A tryptophan on a loop marks one end of the site on this target, a LUC7-domain-containing protein from Mucoromycota, and a helix rich in leucine and methionine runs toward the other. The binder is a 93-residue miniprotein that meets it with two helices. Every structure here, and every gain, loss or tie, is a computed estimate rather than a measurement.

Target sequence: MDYQRQLLEELMAPFERSNKHNFWDDSVCKHFLVKFCPNSLFTNTKSDLGPCTKVHDEKLRKQYQEAPDRTKYGYEIKFYDYLQSLCNDLDKKIRKGNDRLNVRPDDTLLNPNKDEKEEKMIILDEKIKELLVKIEEAGEEGRVQEAQILTKEVETLQKDLDFLKNSDDSNPLFKQERRMLVCEVCGAFLVTNDTSNRMDAHLQGKQHTGYKQIRETLHEWKVRI

Starting binder: SIDAYRREISRLNRELDRISARMMLTYNAAKAIDAQIREIEADPNGDRDRLRRLIRQFNDLLQVAMPILREFERVDREVERVFRELDEAIRRQ

Modelled complex:
Amino acid sequence: MDYQRQLLEELMAPFERSNKHNFWDDSVCKHFLVKFCPNSLFTNTKSDLGPCTKVHDEKLRKQYQEAPDRTKYGYEIKFYDYLQSLCNDLDKKIRKGNDRLNVRPDDTLLNPNKDEKEEKMIILDEKIKELLVKIEEAGEEGRVQEAQILTKEVETLQKDLDFLKNSDDSNPLFKQERRMLVCEVCGAFLVTNDTSNRMDAHLQGKQHTGYKQIRETLHEWKVRI
Amino acid sequence: SIDAYRREISRLNRELDRISARMMLTYNAAKAIDAQIREIEADPNGDRDRLRRLIRQFNDLLQVAMPILREFERVDREVERVFRELDEAIRRQ
């Protein structure tokens, strides 16, 4: 039976590999044929376009792109028109988001304490650096009394800086306002004084990278035409 | 004409779908018979007359499957030939 079982599977193998579609079939995704299907860019994001119900097949894409008459199908024009419509809808959302923030940008509901704290720490650090230069100058010139006064001032400022570094960000006495802006690429709301890790996560997120790809693809098309 | 070649390719692909459906039916029948064969093979007291009958049925289905595959391959070659003629006709335009 092992020979007969193996033969059955060998007879079936060509039917499993058969390509049943032509690239001009209505069941084939024309966006995928041209370059990419936008539905695949935004899965599990707020910009999710839903699953594409049409066939995505790399062999069909190659056949289409190598076809000498491919421009007669109009798939490229429809694809780029669709990308433009996505960008137009997004640009409307970006304008609305900017209008909301421009009315009262300081009235955002974010907790701004981190930004104010960081600004104060920068100011203190700069002043400490200035005083250390003056202490060194006074010491070199033999102005011992002045150097001692300035050293005490540095100690006071260093205590203030250490207090800010160790303070609880939820403490209302040291709250800083955070400001929001709208990403001009993907329309997401961003916080101006965000951590580098959160900014990196945004820039690598599907919503940002998806719209970046759409905008670059559309730009390349407009330059080529 | 280019449209005539495209219509012929579509007709041939529908024929391939019908041939594939016939092969799937034959394959499923053979797999069902093989499941019974495996049950009897695993039983030391299995009915050996039934086993021989099931093996003959399996082999008969293989004999049905072989010409279905040959027909599939013939039509698939025809699709490829018509596709080459379509490409040549497009280049002459």

Each step changes the running best, which at first is the starting binder.

## Position 87

Binder D87, on the second helix, has no steady contact. Does D87N give the target a stronger partner? Yes, the prediction is stronger, and the change is kept. N87 and binder R91 now pack on target P68, and binder D76 pairs with target K59. Removing a negative charge probably eases the approach to a loop flanked by the target's acidic E66 and D69.

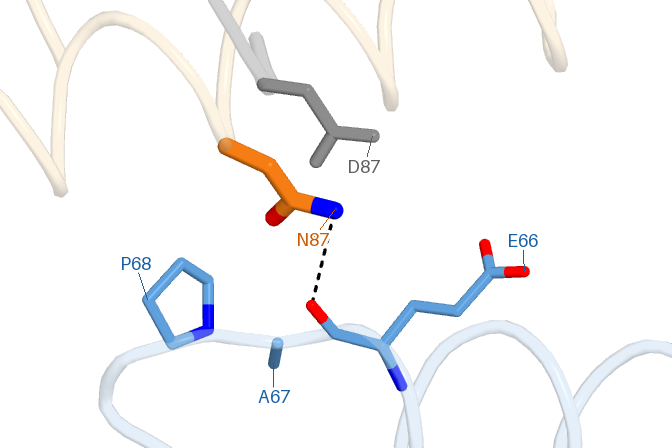
D87N beside target E66, A67 and P68, with the old side chain gray, the new one orange and target residues blue. Each close-up shows one of several predicted models, with close polar atoms joined by dashes; a bond that most other predictions lack is treated as absent in the text.

## Position 20

Binder S20, on the first helix, only grazes target F15. Does S20A do anything to binding? Not really; it is predicted to be neutral and is set aside. Alanine packs on F15, but one methyl group probably covers too little of the ring to matter.

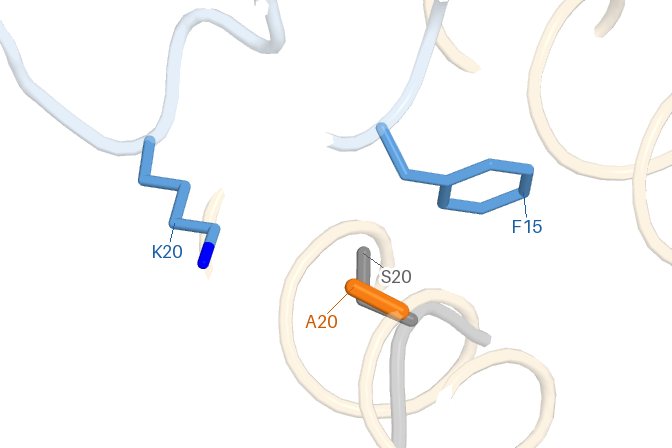
S20A with target F15 and K20.

## Position 72

Binder F72, on the second helix, rests on target F15. Is it fair to say that F72W outperforms the running best? No, predicted performance is on par, so phenylalanine stays. Tryptophan reaches target P14 and N19 as well, which suggests there is room here but little reward for filling it.

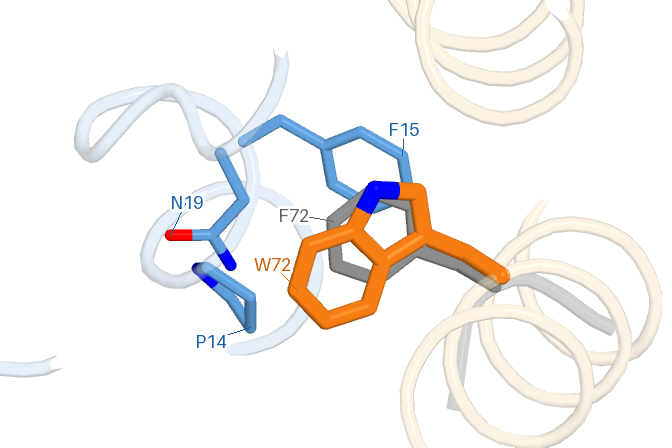
F72W with target P14, F15 and N19.

## Positions 27, 41 and 69

Binder Y27 packs on target L8, E9 and M12 and hydrogen-bonds to E9. Binder E41 forms a salt bridge with target R5, and binder L69 lies on target L11, P14 and F15. What happens to affinity with Y27H, E41W and L69Q? Predicted affinity holds steady, and none is kept. H27 retains only L8 and M12, W41 finds no steady partner, and Q69 keeps leucine's neighbors. The lost links to E9 and R5 may be dispensable, though the changes could offset one another.

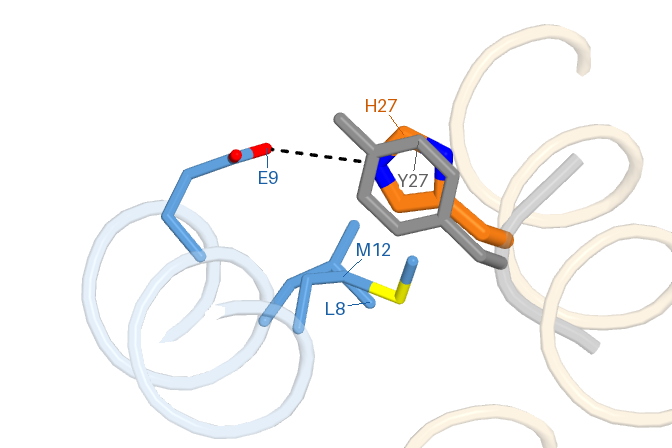
Y27H with target L8, E9 and M12.

## Positions 20 and 87

Binder S20 brushes target F15, while binder N87 sits against target P68. Can a variant with S20L and N87D out-bind the running best? No, it is predicted to bind more weakly and is dropped. L20 packs on F15, but D87 leaves P68, and the binder's links from N13 to target N22 and from D76 to target K59 disappear. Undoing the first step probably contributes; leucine's own effect is unclear.

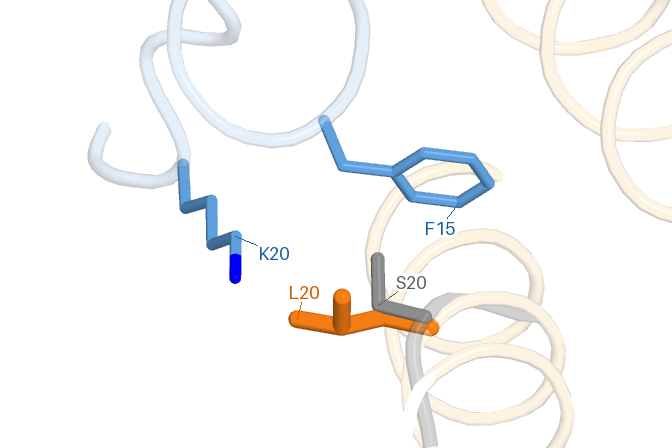
S20L with target F15 and K20, the old binder laid onto the new pose.

## Positions 17, 24 and 72

Binder D17 and M24, on the first helix, touch target K20 and M12 respectively, and binder F72 touches target F15. Is binding lost with D17N, M24R and F72Y? No, predicted binding grows, and all three carry forward. R24 and Y72 keep the old partners, while N17 packs on target N19 and K20 and hydrogen-bonds to the K20 backbone. Binder N13 also bonds to the backbone of target H21. A closer fit to this loop may explain the gain, but no single change can claim it.

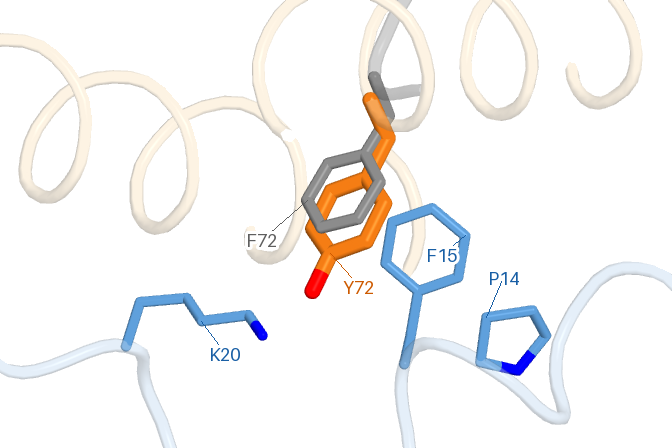
F72Y with target P14, F15 and K20.

## Position 23

Binder M23, on the first helix, lies against target M12 and F15. Does M23F make a stronger partner? No, an equivalent one by prediction, so methionine remains. The ring adds contact with target L11, yet either greasy side chain seems adequate for this nonpolar patch.

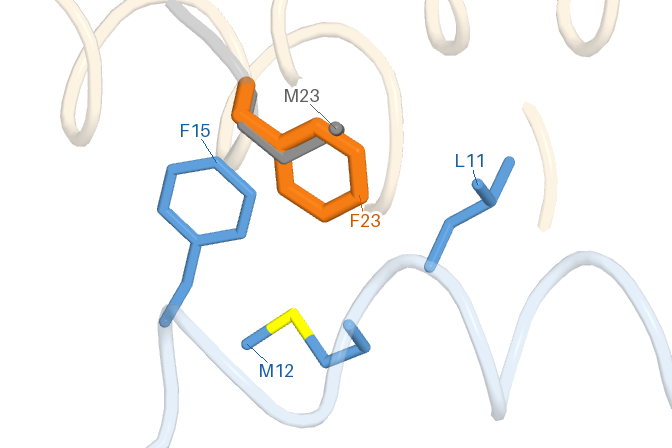
M23F with target L11, M12 and F15.

## Position 3

Binder D3, near the start of the first helix, makes no lasting contact. Does D3A affect binding at all? The computed effect is neutral, and it is not adopted. Alanine makes no contact either, as expected for a position outside the interface.

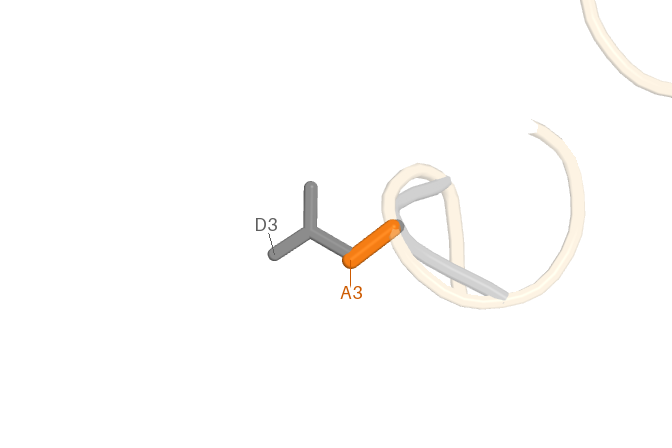
D3A, with no target residue close enough to draw.

## Positions 38, 58 and 83

Binder R38 packs against the like-charged target R5. On the binder's second helix, F58 covers target M1, Q4, R5 and L8, and F83 covers target F23, W24 and Q63. Do R38K, F58Y and F83Y together outperform the running best? No, they are predicted to match it and are left behind. All those contacts persist, and Y83 adds a hydrogen bond to Q63. Keeping both rings and the positive charge probably leaves the fit much as it was.

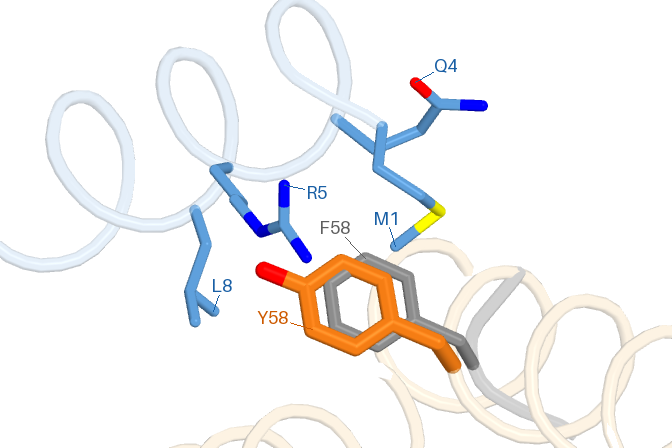
F58Y with target M1, Q4, R5 and L8.

## Position 90

Binder I90, near the end of the second helix, packs on target P68 and D69. How does affinity respond to I90E? Predicted affinity falls sharply, so isoleucine stays. Glutamate keeps P68 and forms a salt bridge with target K72, but both it and binder R6 lose their hold on D69. Replacing a nonpolar group with an acid beside that aspartate likely costs more than the new bridge returns.

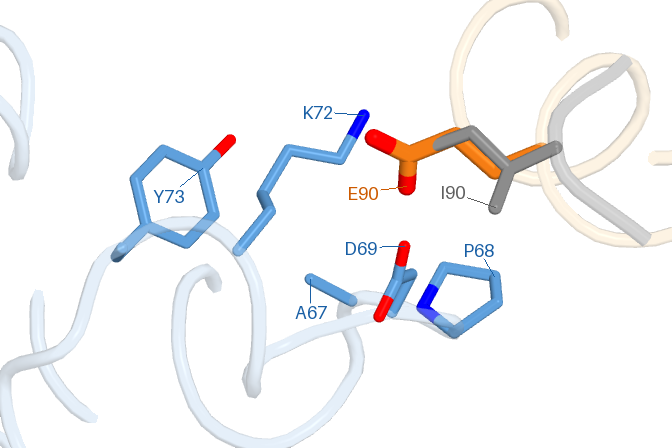
I90E with target A67, P68, D69, K72 and Y73.

## Position 20

In the present running best, binder S20 packs on target F15. Can S20A out-bind it? No, the prediction is a tie, and serine is retained. Alanine makes the same contact, so the hydroxyl appears to matter little.

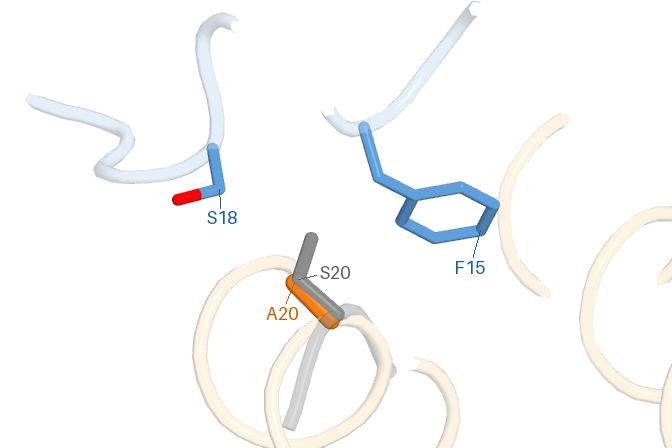
S20A with target F15 and S18.

## Positions 27 and 80

Binder Y27 still lies across target L8, E9 and M12, hydrogen-bonded to E9, and binder E80 pairs with target K59. Is binding lost with Y27R and E80D? No, it is predicted to improve, and both are kept. D80 preserves the salt bridge, while R27 touches only M12 and binder K31 loses its bridge to E9. Binder R24 moves from target M12 to a hydrogen bond with target N19, and binder M23 gains target L11. This rearrangement may help, but the contacts do not clearly explain the gain.

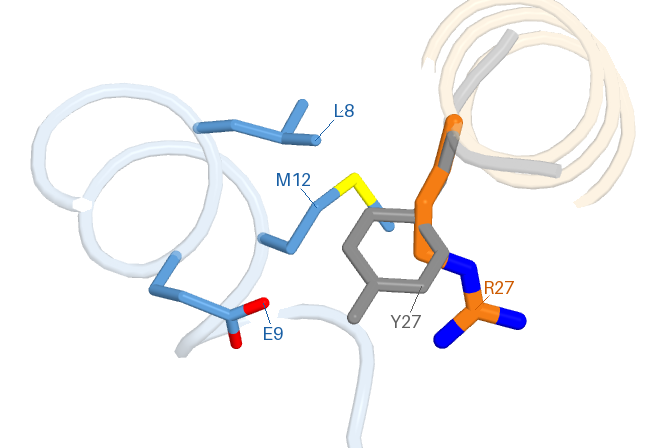
Y27R with target L8, E9 and M12.

## Positions 10 and 27

Binder S10 hydrogen-bonds to target N22, and binder R27 touches target M12. Do S10D and R27Y give the target a stronger partner? No, a weaker one in the prediction, and both are discarded. D10 keeps the N22 bond and tyrosine regains its old contacts, but binder R24 loses target N19, binder M23 loses target L11, and binder I9 loses target W24. Together with the previous step, this suggests arginine suits position 27 better, although neither step changes it alone.

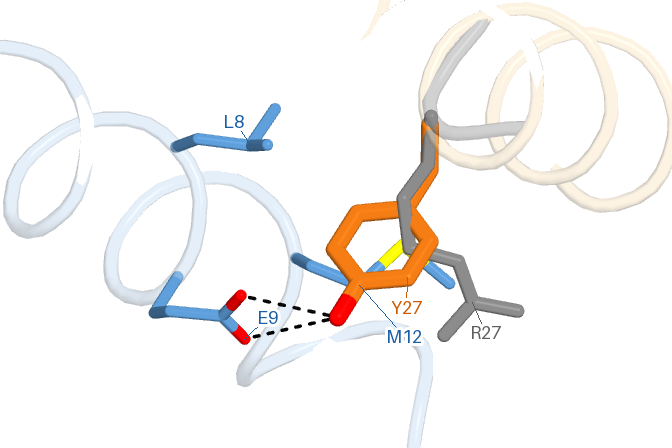
R27Y with target L8, E9 and M12.

## Position 6

Binder R6, on the first helix, packs on target W24, pairs with target D69 and hydrogen-bonds to target Y73, close to the target's positive K72. Does R6K do anything to binding? Not according to the prediction, and arginine stays. Lysine keeps W24 and Y73, shedding both the salt bridge and the closeness to K72, effects that may cancel.

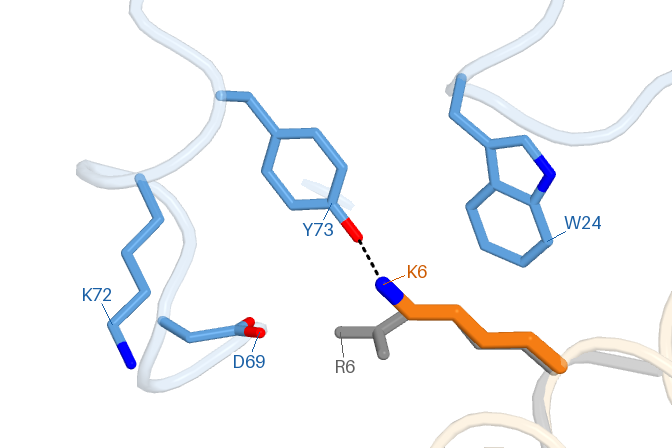
R6K with target W24, D69, K72 and Y73.

## Positions 6, 31 and 83

Binder R6 and F83 both press on target W24, the first also reaching target D69 and Y73, the second target F23 and Q63. Binder K31 only skims target L8 and E9. Does a variant with R6A, K31F and F83A outperform the running best? No, it is predicted to do far worse and is rejected. F31 packs on L8, but neither alanine reaches the target, and binder S10 and N13 lose their hydrogen bonds to the target's loop. Uncovering W24 is the likeliest cause, though the changes are not separated.

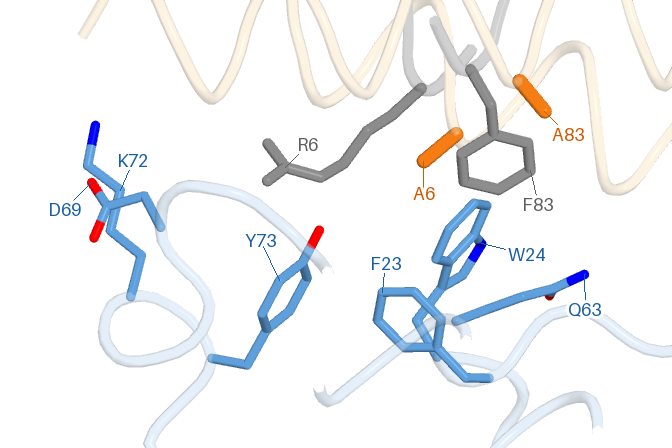
R6A and F83A with target F23, W24, Q63, D69, K72 and Y73.

## Position 9

Binder I9, on the first helix, also packs on target W24. What does I9Y do to affinity? Predicted affinity drops steeply, so isoleucine is kept. Tyrosine touches target N22 and W24 and hydrogen-bonds to target Q63, but binder F83 loses W24 and binder D76 loses its salt bridge with target K20. The larger ring probably crowds an already snug spot.

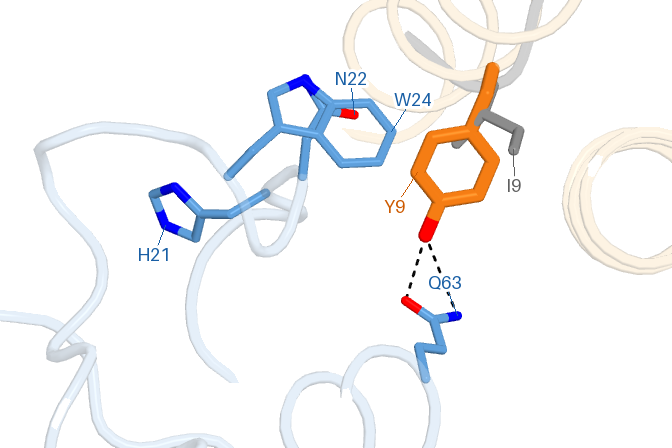
I9Y with target H21, N22, W24 and Q63.

## What the target wants

The best design overall carries D17N, M24R, Y27R, F72Y, E80D and D87N, and is predicted to bind far better than the starting binder.

Final binder: SIDAYRREISRLNRELNRISARMRLTRNAAKAIDAQIREIEADPNGDRDRLRRLIRQFNDLLQVAMPILREYERVDREVDRVFRELNEAIRRQ

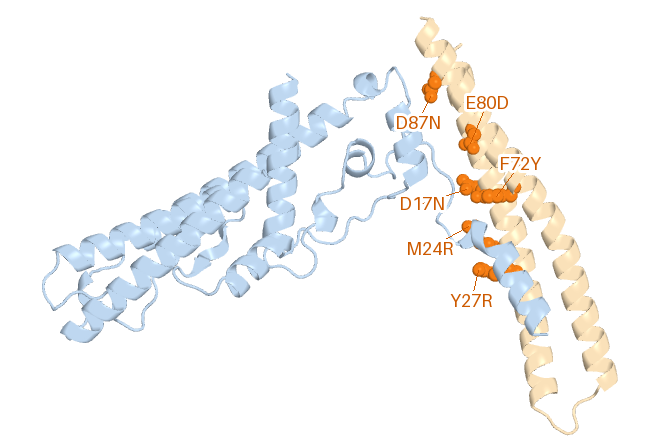
The whole final complex, with the target pale blue, the binder pale orange and side chains that differ from the start as orange spheres.

The predictions favor enclosing target W24 with a long basic residue at binder position 6, a compact nonpolar one at 9 and an aromatic one at 83. Against target P68, they favor binder I90 and a neutral N87.

Along the target's first helix, binder M23, F58, L62, M66 and L69 supply mostly nonpolar packing, and the larger side chains tried at binder positions 23 and 72 bring no predicted gain on their own. The best model holds the target's loop from N19 to N22 through hydrogen bonds from binder S10, N13, N17 and R24. Binder acids at 34, 41, 76 and 80 meet target R5, K20 and K59, and arginine appears preferable to tyrosine at binder position 27.

The predictions argue against acids at binder positions 87 and 90, a bulky ring at 9, and probably against shortening both 6 and 83. They also caution against chasing contacts, since a new salt bridge or hydrogen bond can accompany a large predicted loss when neighboring interactions give way.